Design review of a minibinder against peptide deformylase

The target is peptide deformylase from an Acidobacteriota bacterium, possibly a single domain of it: MAILKVARLGHPALRHKASDVEVKDIKAGKFQPLIDDMIETMHAYEGVGLAGPQVHLPLRIFVFEVEERVAKRRGIPQLGAGVFFNAVYEPDGDETITDWEGCLSVPFLGGEVPRYKRIKLRGVDHEGKGASIEVDSFTARIFQHEVDHTDGRVYLDRMPDLTTLGYTIVL

The starting design is an 83-residue minibinder: GITEVRLQRKGGTGIVRISFMKESGNPADDIVIDIDSSQSPEKRKALFRVAKKIVEELIEKLPQKEAELREFIRVLDEEIAAI

Backbone model:
Amino acid sequence: MAILKVARLGHPALRHKASDVEVKDIKAGKFQPLIDDMIETMHAYEGVGLAGPQVHLPLRIFVFEVEERVAKRRGIPQLGAGVFFNAVYEPDGDETITDWEGCLSVPFLGGEVPRYKRIKLRGVDHEGKGASIEVDSFTARIFQHEVDHTDGRVYLDRMPDLTTLGYTIVL
Amino acid sequence: GITEVRLQRKGGTGIVRISFMKESGNPADDIVIDIDSSQSPEKRKALFRVAKKIVEELIEKLPQKEAELREFIRVLDEEIAAI
């Protein structure tokens, strides 16, 4: 297993709209090594999500995990490590929450980003099975952030007020 | 111990928030310093200096992170100078 290189803001890999993955290739286990490497990379950087474009792959894939410490801080359930392919989402209502976001591709920075409070996400799981999930709060924020990456968008694109950019150092 | 240091500007409020997030994951354990533009210049400078002292103590405990933490101190010094 390997730690993948993470694309940083300014790299064209972050701006290309990623391509769907063939479900037959998922079912064949073709992407399992990539899933493992992406999860290991996310752990090494202590992230809660990581998308294909961030590791220089123009594929609609993202991995996620909400560990106990993060879940406790956010007041949400833990989520074991998982993956979605070909994911899209739609809002469930118009309510938004503005909160701090950071990104592995934009180190040392973060800012205030409005996201839908509730979404319905549709995609394909690691076995090639169709999945639909309704999520809210911080989980919804993670999924919107990662799907945006697969559409060539970063959280800075969603900020209505760039003066809220600030600094963060992970110790 | 402290696992993250953050300087945030709270949109529309005139508040700069400096947070020292604890390993526990419980927000009630975090050290949070709010510096409001409506406070006197002397109060705002004092609050930034409290944050700076905490960062200096972190450098002593985490010498492997000294370069990053000194850059954060430089940011705090710039905030003080702007008051």

Every structure and effect described here comes from computational prediction, not measurement.

Step 1 gives the binder valine in place of Ile2, proline in place of Asp29 and isoleucine in place of Val75. Ile2 only grazes target Leu171, Asp29 sits in a loop without a stable partner, and Val75, in the second helix, rests on target Tyr167. The variant badly underperforms the starting design in silico and is dropped. It cannot be placed reliably on the target, so no contacts show which mutation is responsible.

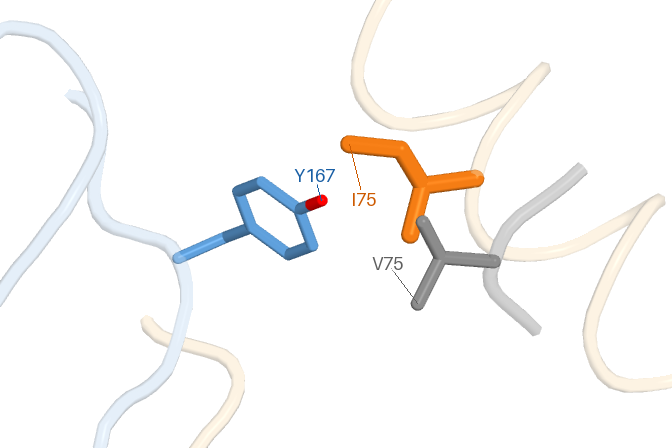
Isoleucine in place of binder Val75 near target Tyr167, with the old side chain gray, the new one orange and the target blue. Each close-up shows one of several predicted models, with close polar atoms joined by dashes; the discussion ignores those that don't recur across predictions.

Step 2 puts proline in place of Arg6 and lysine in place of Arg9, both in the binder's first strand. Arg6 lies against target Trp100, while Arg9 brushes target Glu112, Thr163, Thr164 and Leu165. Predicted affinity falls steeply, and the starting design remains the incumbent. No dependable binding mode emerges. This strand pairs with target Tyr167, Ile169 and Leu171 through backbone hydrogen bonds, and proline, with its constrained ring and missing amide hydrogen, may distort it, although the lysine could also contribute.

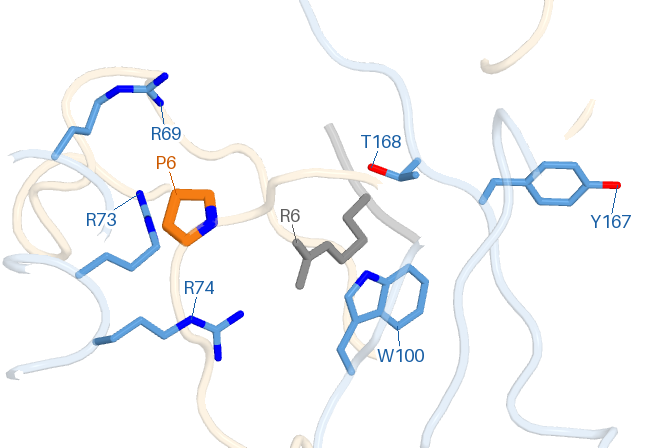
Proline in place of binder Arg6, laid onto the earlier pose, with target Arg69, Arg73, Arg74, Trp100, Tyr167 and Thr168.

Step 3 tries methionine in place of Gly11 and leucine in place of Ser24, both in binder loops. The Gly11 backbone hydrogen-bonds to target Glu112, and Ser24 skims target Arg69 and Lys72. The pair is expected to hurt and is not kept. Met11 retains the hydrogen bond and adds contacts with target Thr98, Asp161 and Thr164, while Leu24 finds no lasting partner. These contacts do not explain the loss; reduced loop flexibility or an exposed leucine might.

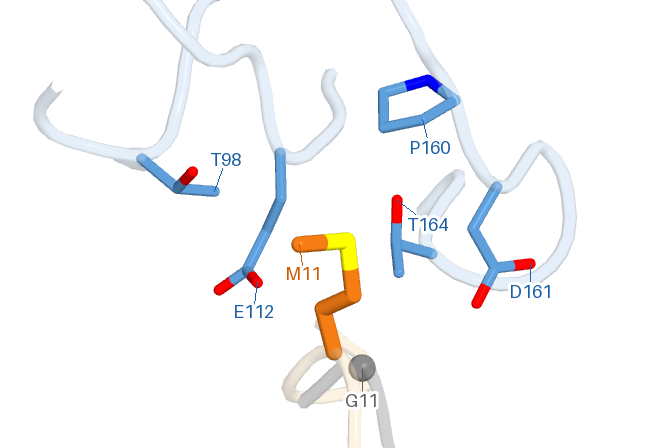
Methionine in place of binder Gly11, with target Thr98, Glu112, Pro160, Asp161 and Thr164.

Step 4 introduces aspartate in place of Asn26, a binder loop residue with no consistent target contact. The modelled interface improves, and this variant becomes the incumbent. Asp26 now lies against target Lys72. The side chain keeps its size but gains a negative charge, which probably suits a target helix carrying Arg69, Lys72, Arg73 and Arg74, even though no new salt bridge appears.

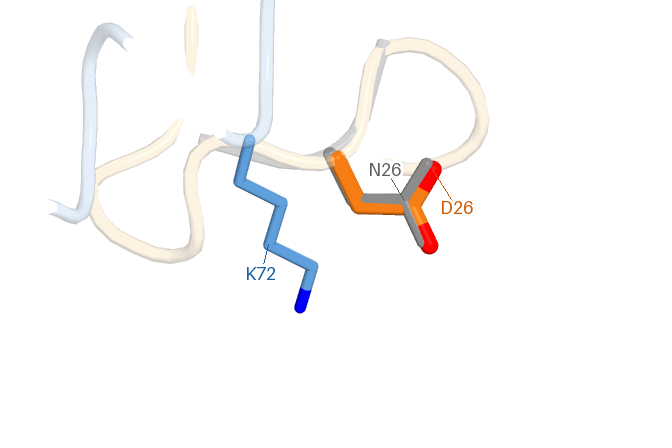
Aspartate in place of binder Asn26, with target Lys72.

Step 5 combines glutamine in place of Glu4, tyrosine in place of Leu7 and tyrosine in place of Pro27. Binder Glu4 hydrogen-bonds to target Thr168 and touches target Val170, Leu7 both pairs with and leans on target Tyr167, and Pro27 meets target Arg73. Together they are predicted to destabilize the complex severely, so the incumbent stays. Both tyrosines preserve their predecessors' contacts, but Gln4 merely touches Thr168. Elsewhere, binder Arg9 loses target Thr164 and binder Val75 loses Tyr167, while binder Arg6 gains a hydrogen bond to Thr168 and binder Leu69 reaches target Ile169. The interface may be shifting around the new side chains, but no single mutation can be blamed.

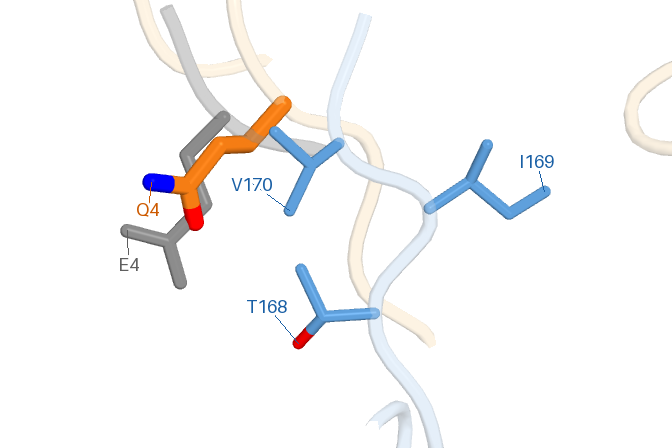
Glutamine in place of binder Glu4, with target Thr168, Ile169 and Val170.

Step 6 tests tyrosine in place of Leu62, a binder loop residue nestled against target Leu171. Predicted affinity is essentially unchanged, and the incumbent keeps its leucine. Tyr62 makes the same contact, which suggests that either an aliphatic or an aromatic side chain can cover this spot.

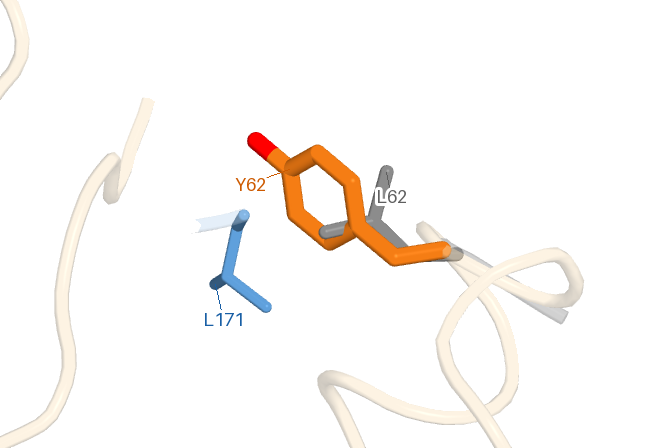
Tyrosine in place of binder Leu62, with target Leu171.

Step 7 alters the binder's first strand with phenylalanine in place of Glu4, leucine in place of Val5 and leucine in place of Arg6. Glu4 engages target Thr168 and Val170, the Val5 backbone bonds to target Thr168 and Ile169, and Arg6 rests on target Trp100. The modelled interface deteriorates, and the set is discarded. Phe4 touches Val170 but gives up the hydrogen bond to Thr168, Leu5 keeps its backbone bonds and adds packing with Ile169, and Leu6 still meets Trp100. Binder Gly25 also loses its backbone bond to target Arg73. The added hydrophobic surface apparently fails to repay the lost polar interactions.

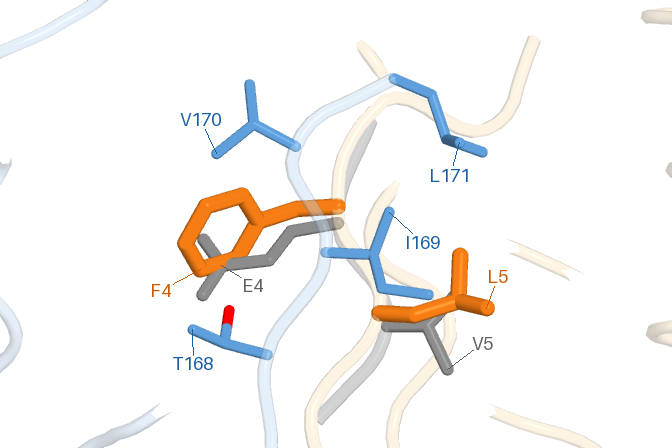
Leucine in place of binder Val5 and phenylalanine in place of Glu4, with target Thr168, Ile169, Val170 and Leu171.

Step 8 puts arginine in place of Lys10, a binder loop residue that forms a salt bridge with target Glu112. This variant underperforms in silico, so lysine stays. Arg10 maintains the salt bridge, but neighbouring Gly11 loses its backbone hydrogen bond to the same glutamate. The bulkier guanidinium group may disturb a geometry that allows both interactions at once.

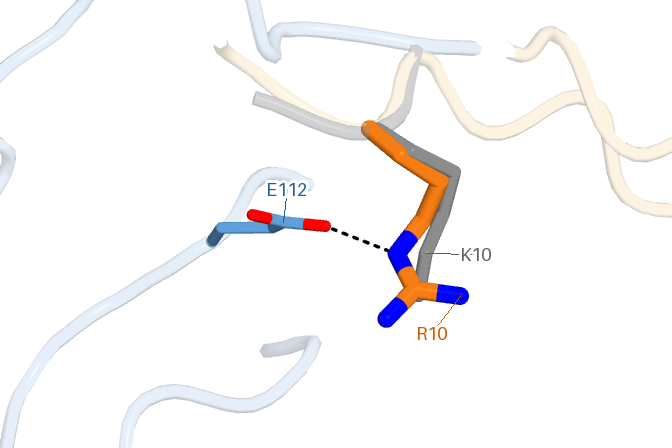
Arginine in place of binder Lys10, with target Glu112.

Step 9 brings histidine in place of Gln8, tyrosine in place of Leu62 and methionine in place of Glu71. Binder Gln8 contacts target Trp100, Leu62 contacts target Leu171, and Glu71, in the second helix, has no regular partner. Predicted affinity rises, and all three mutations pass into the incumbent. His8 keeps Trp100 while touching and hydrogen-bonding to target Glu112, Tyr62 stays on Leu171, and Met71 reaches target Phe108. Binder Leu69 also picks up target Ile169. Since Tyr62 was neutral alone, the gain probably comes from the histidine's polar contact, the methionine's hydrophobic one, or both.

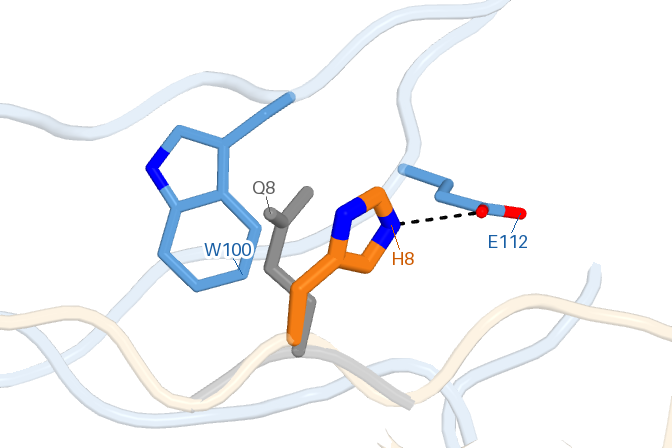
Histidine in place of binder Gln8, with target Trp100 and Glu112.

Step 10 tries leucine in place of Ile83, the binder's C-terminal residue, which makes no sustained contact with the target. The variant performs on a par with the incumbent in silico and is not adopted. Leu83 is equally uninvolved, as might be expected of a conservative change outside the interface.

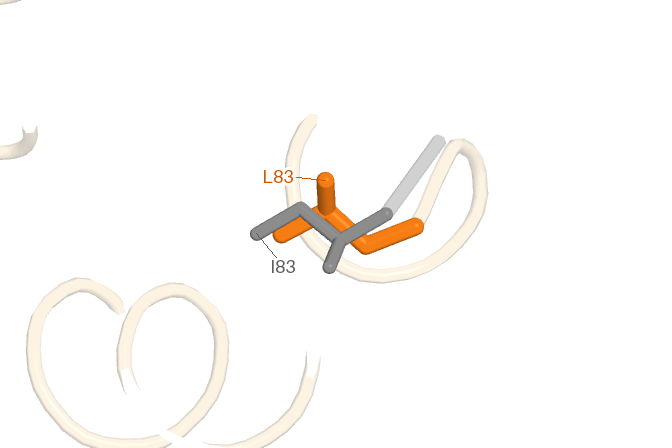
Leucine in place of binder Ile83, with no target residue near enough to draw.

Step 11 has proline in place of Arg6, leucine in place of His8 and serine in place of Asp30. Binder Arg6 lies on target Trp100 near the like charge of target Arg74, His8 engages target Trp100 and Glu112, and Asp30 forms a salt bridge with target Arg73. The combination is expected to hurt greatly and is set aside. The binder no longer has a trustworthy predicted position. Proline in the pairing strand is again a suspect, but removing the groups behind a hydrogen bond and a salt bridge could matter as much.

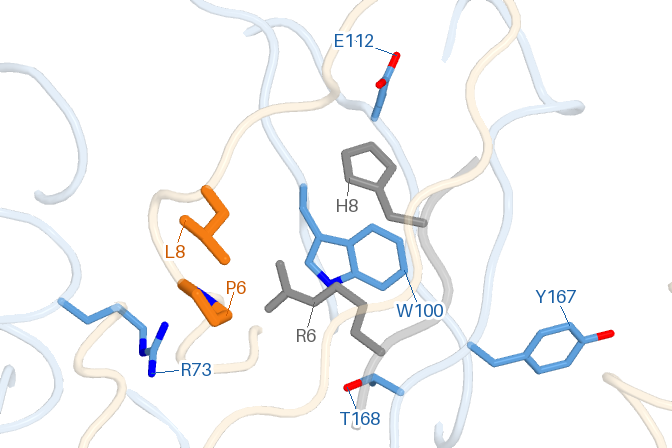
Proline in place of binder Arg6 and leucine in place of His8, laid onto the earlier pose, with target Arg73, Trp100, Glu112, Tyr167 and Thr168.

Step 12 uses glutamate in place of Arg6, isoleucine in place of Arg9 and glutamine in place of Gly25. Binder Arg6 sits by target Trp100 and Arg74, Arg9 touches target Thr164 and bonds to the backbone of target Leu165, and Gly25 shares a backbone hydrogen bond with target Arg73. Predicted affinity falls sharply, leaving the incumbent in place. The docking is too uncertain to yield contacts. Isoleucine cannot donate a side-chain hydrogen bond, and glutamine may not suit the glycine's loop conformation, but neither effect can be separated from the charge reversal.

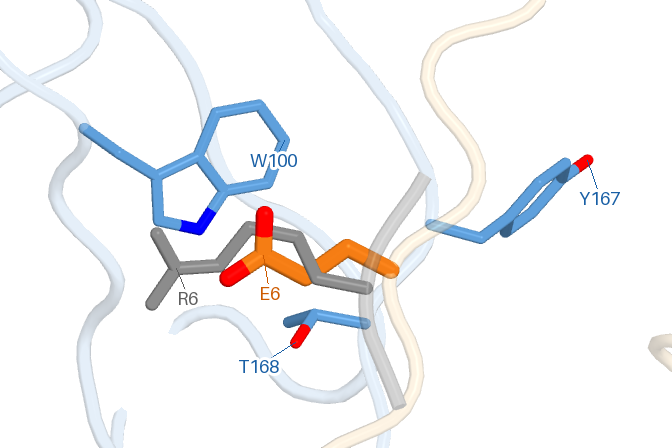
Glutamate in place of binder Arg6, with target Trp100, Tyr167 and Thr168.

Step 13 pairs valine in place of Ile2 with lysine in place of Ala28. Binder Ile2 makes only glancing contact with target Leu171, and Ala28, in a loop, has no settled partner. The variant outperforms the incumbent in silico and replaces it. Val2 now sits against Leu171, while Lys28 remains unengaged. Binder Glu4 loses target Val170, and binder Val5 loses its backbone bond to target Thr168. A closer fit at Leu171 is a plausible cause, though an indirect effect of the lysine is not excluded.

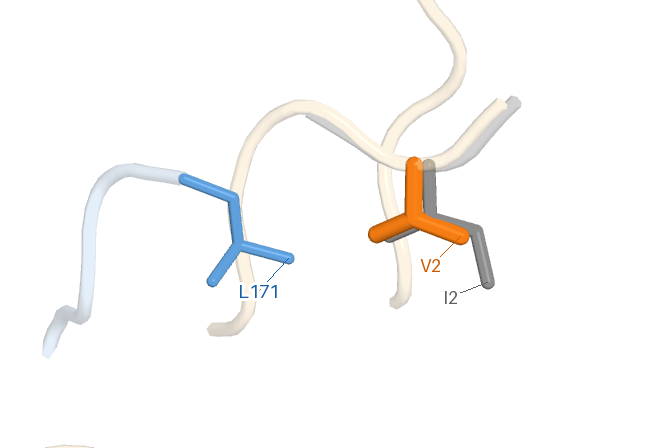
Valine in place of binder Ile2, with target Leu171.

Step 14 isolates glutamate in place of Arg6, the binder residue lying on target Trp100 close to target Arg74. The mutation is predicted to destabilize the complex, and arginine is retained. Glu6 touches target Thr168 instead of Trp100. Binder His8 loses both its packing and its hydrogen bond with target Glu112, and binder Val2 leaves target Leu171, although binder Glu4 regains target Val170. Arginine's fit against the tryptophan seems to outweigh any repulsion from Arg74. The loss is smaller than in step 12, hinting that the other mutations there added harm, though the incumbents differ.

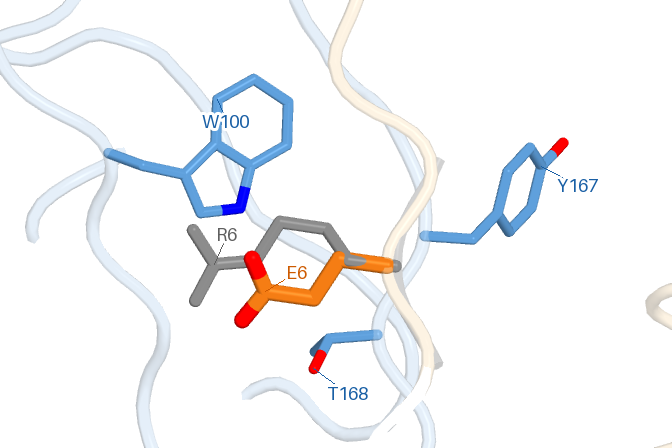
Glutamate in place of binder Arg6, shown beside target Trp100, Tyr167 and Thr168.

Step 15 puts leucine in place of Met71, which reaches from the binder's second helix to target Phe108 and Tyr167. The modelled interface holds about level, and methionine stays. Leu71 keeps Phe108 but not Tyr167, so the tyrosine contact appears dispensable at this position.

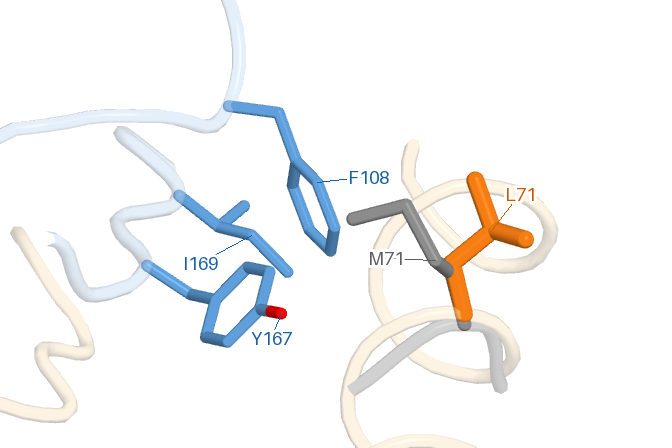
Leucine in place of binder Met71, with target Phe108, Tyr167 and Ile169.

The best design overall is the incumbent from step 13, which carries Val2, His8, Asp26, Lys28, Tyr62 and Met71 and far outperforms the start in silico. Its sequence is: GVTEVRLHRKGGTGIVRISFMKESGDPKDDIVIDIDSSQSPEKRKALFRVAKKIVEELIEKYPQKEAELRMFIRVLDEEIAAI

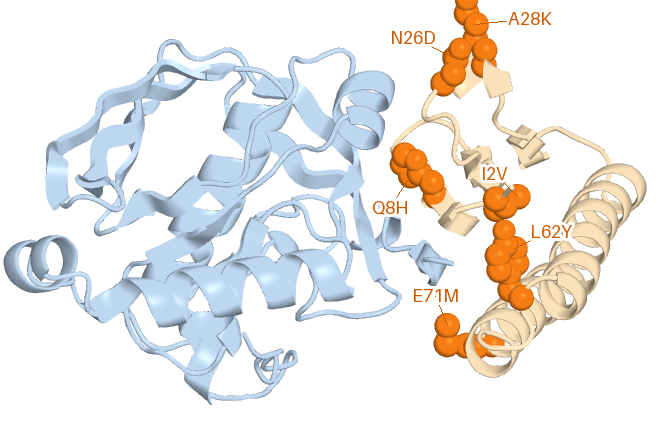
The whole final complex, with the target pale blue, the binder pale orange and the side chains that differ from the start as orange spheres.

The predictions favor a binder whose first strand pairs with the target's C-terminal stretch, with binder Thr3, Val5 and Leu7 making backbone bonds to target Leu171, Ile169 and Tyr167. They also favor hydrophobic cover around that pairing. Binder Val2, Leu58, Leu69 and either leucine or tyrosine at position 62 surround target Leu171, binder Phe72 and Val75 cover target Tyr167, and methionine or leucine at position 71 meets target Phe108.

Near target Trp100 and Glu112, the preferred binder has Arg6, a hydrogen-bonding histidine at position 8, and Arg9, Lys10 and Gly11 left intact. Facing the target's basic helix, it has acidic residues. Binder Asp30 forms a salt bridge with target Arg73, and Asp26 is the only mutation predicted to help on its own, although its contact with target Lys72 is not among those of the final model.

The predictions argue most directly against glutamate at binder position 6 and arginine at position 10. Less certainly, because these changes occur only in combinations, they discourage proline in the pairing strand, replacing that strand's polar side chains with hydrophobic ones, and giving up binder Glu4, Gly11 or Gly25.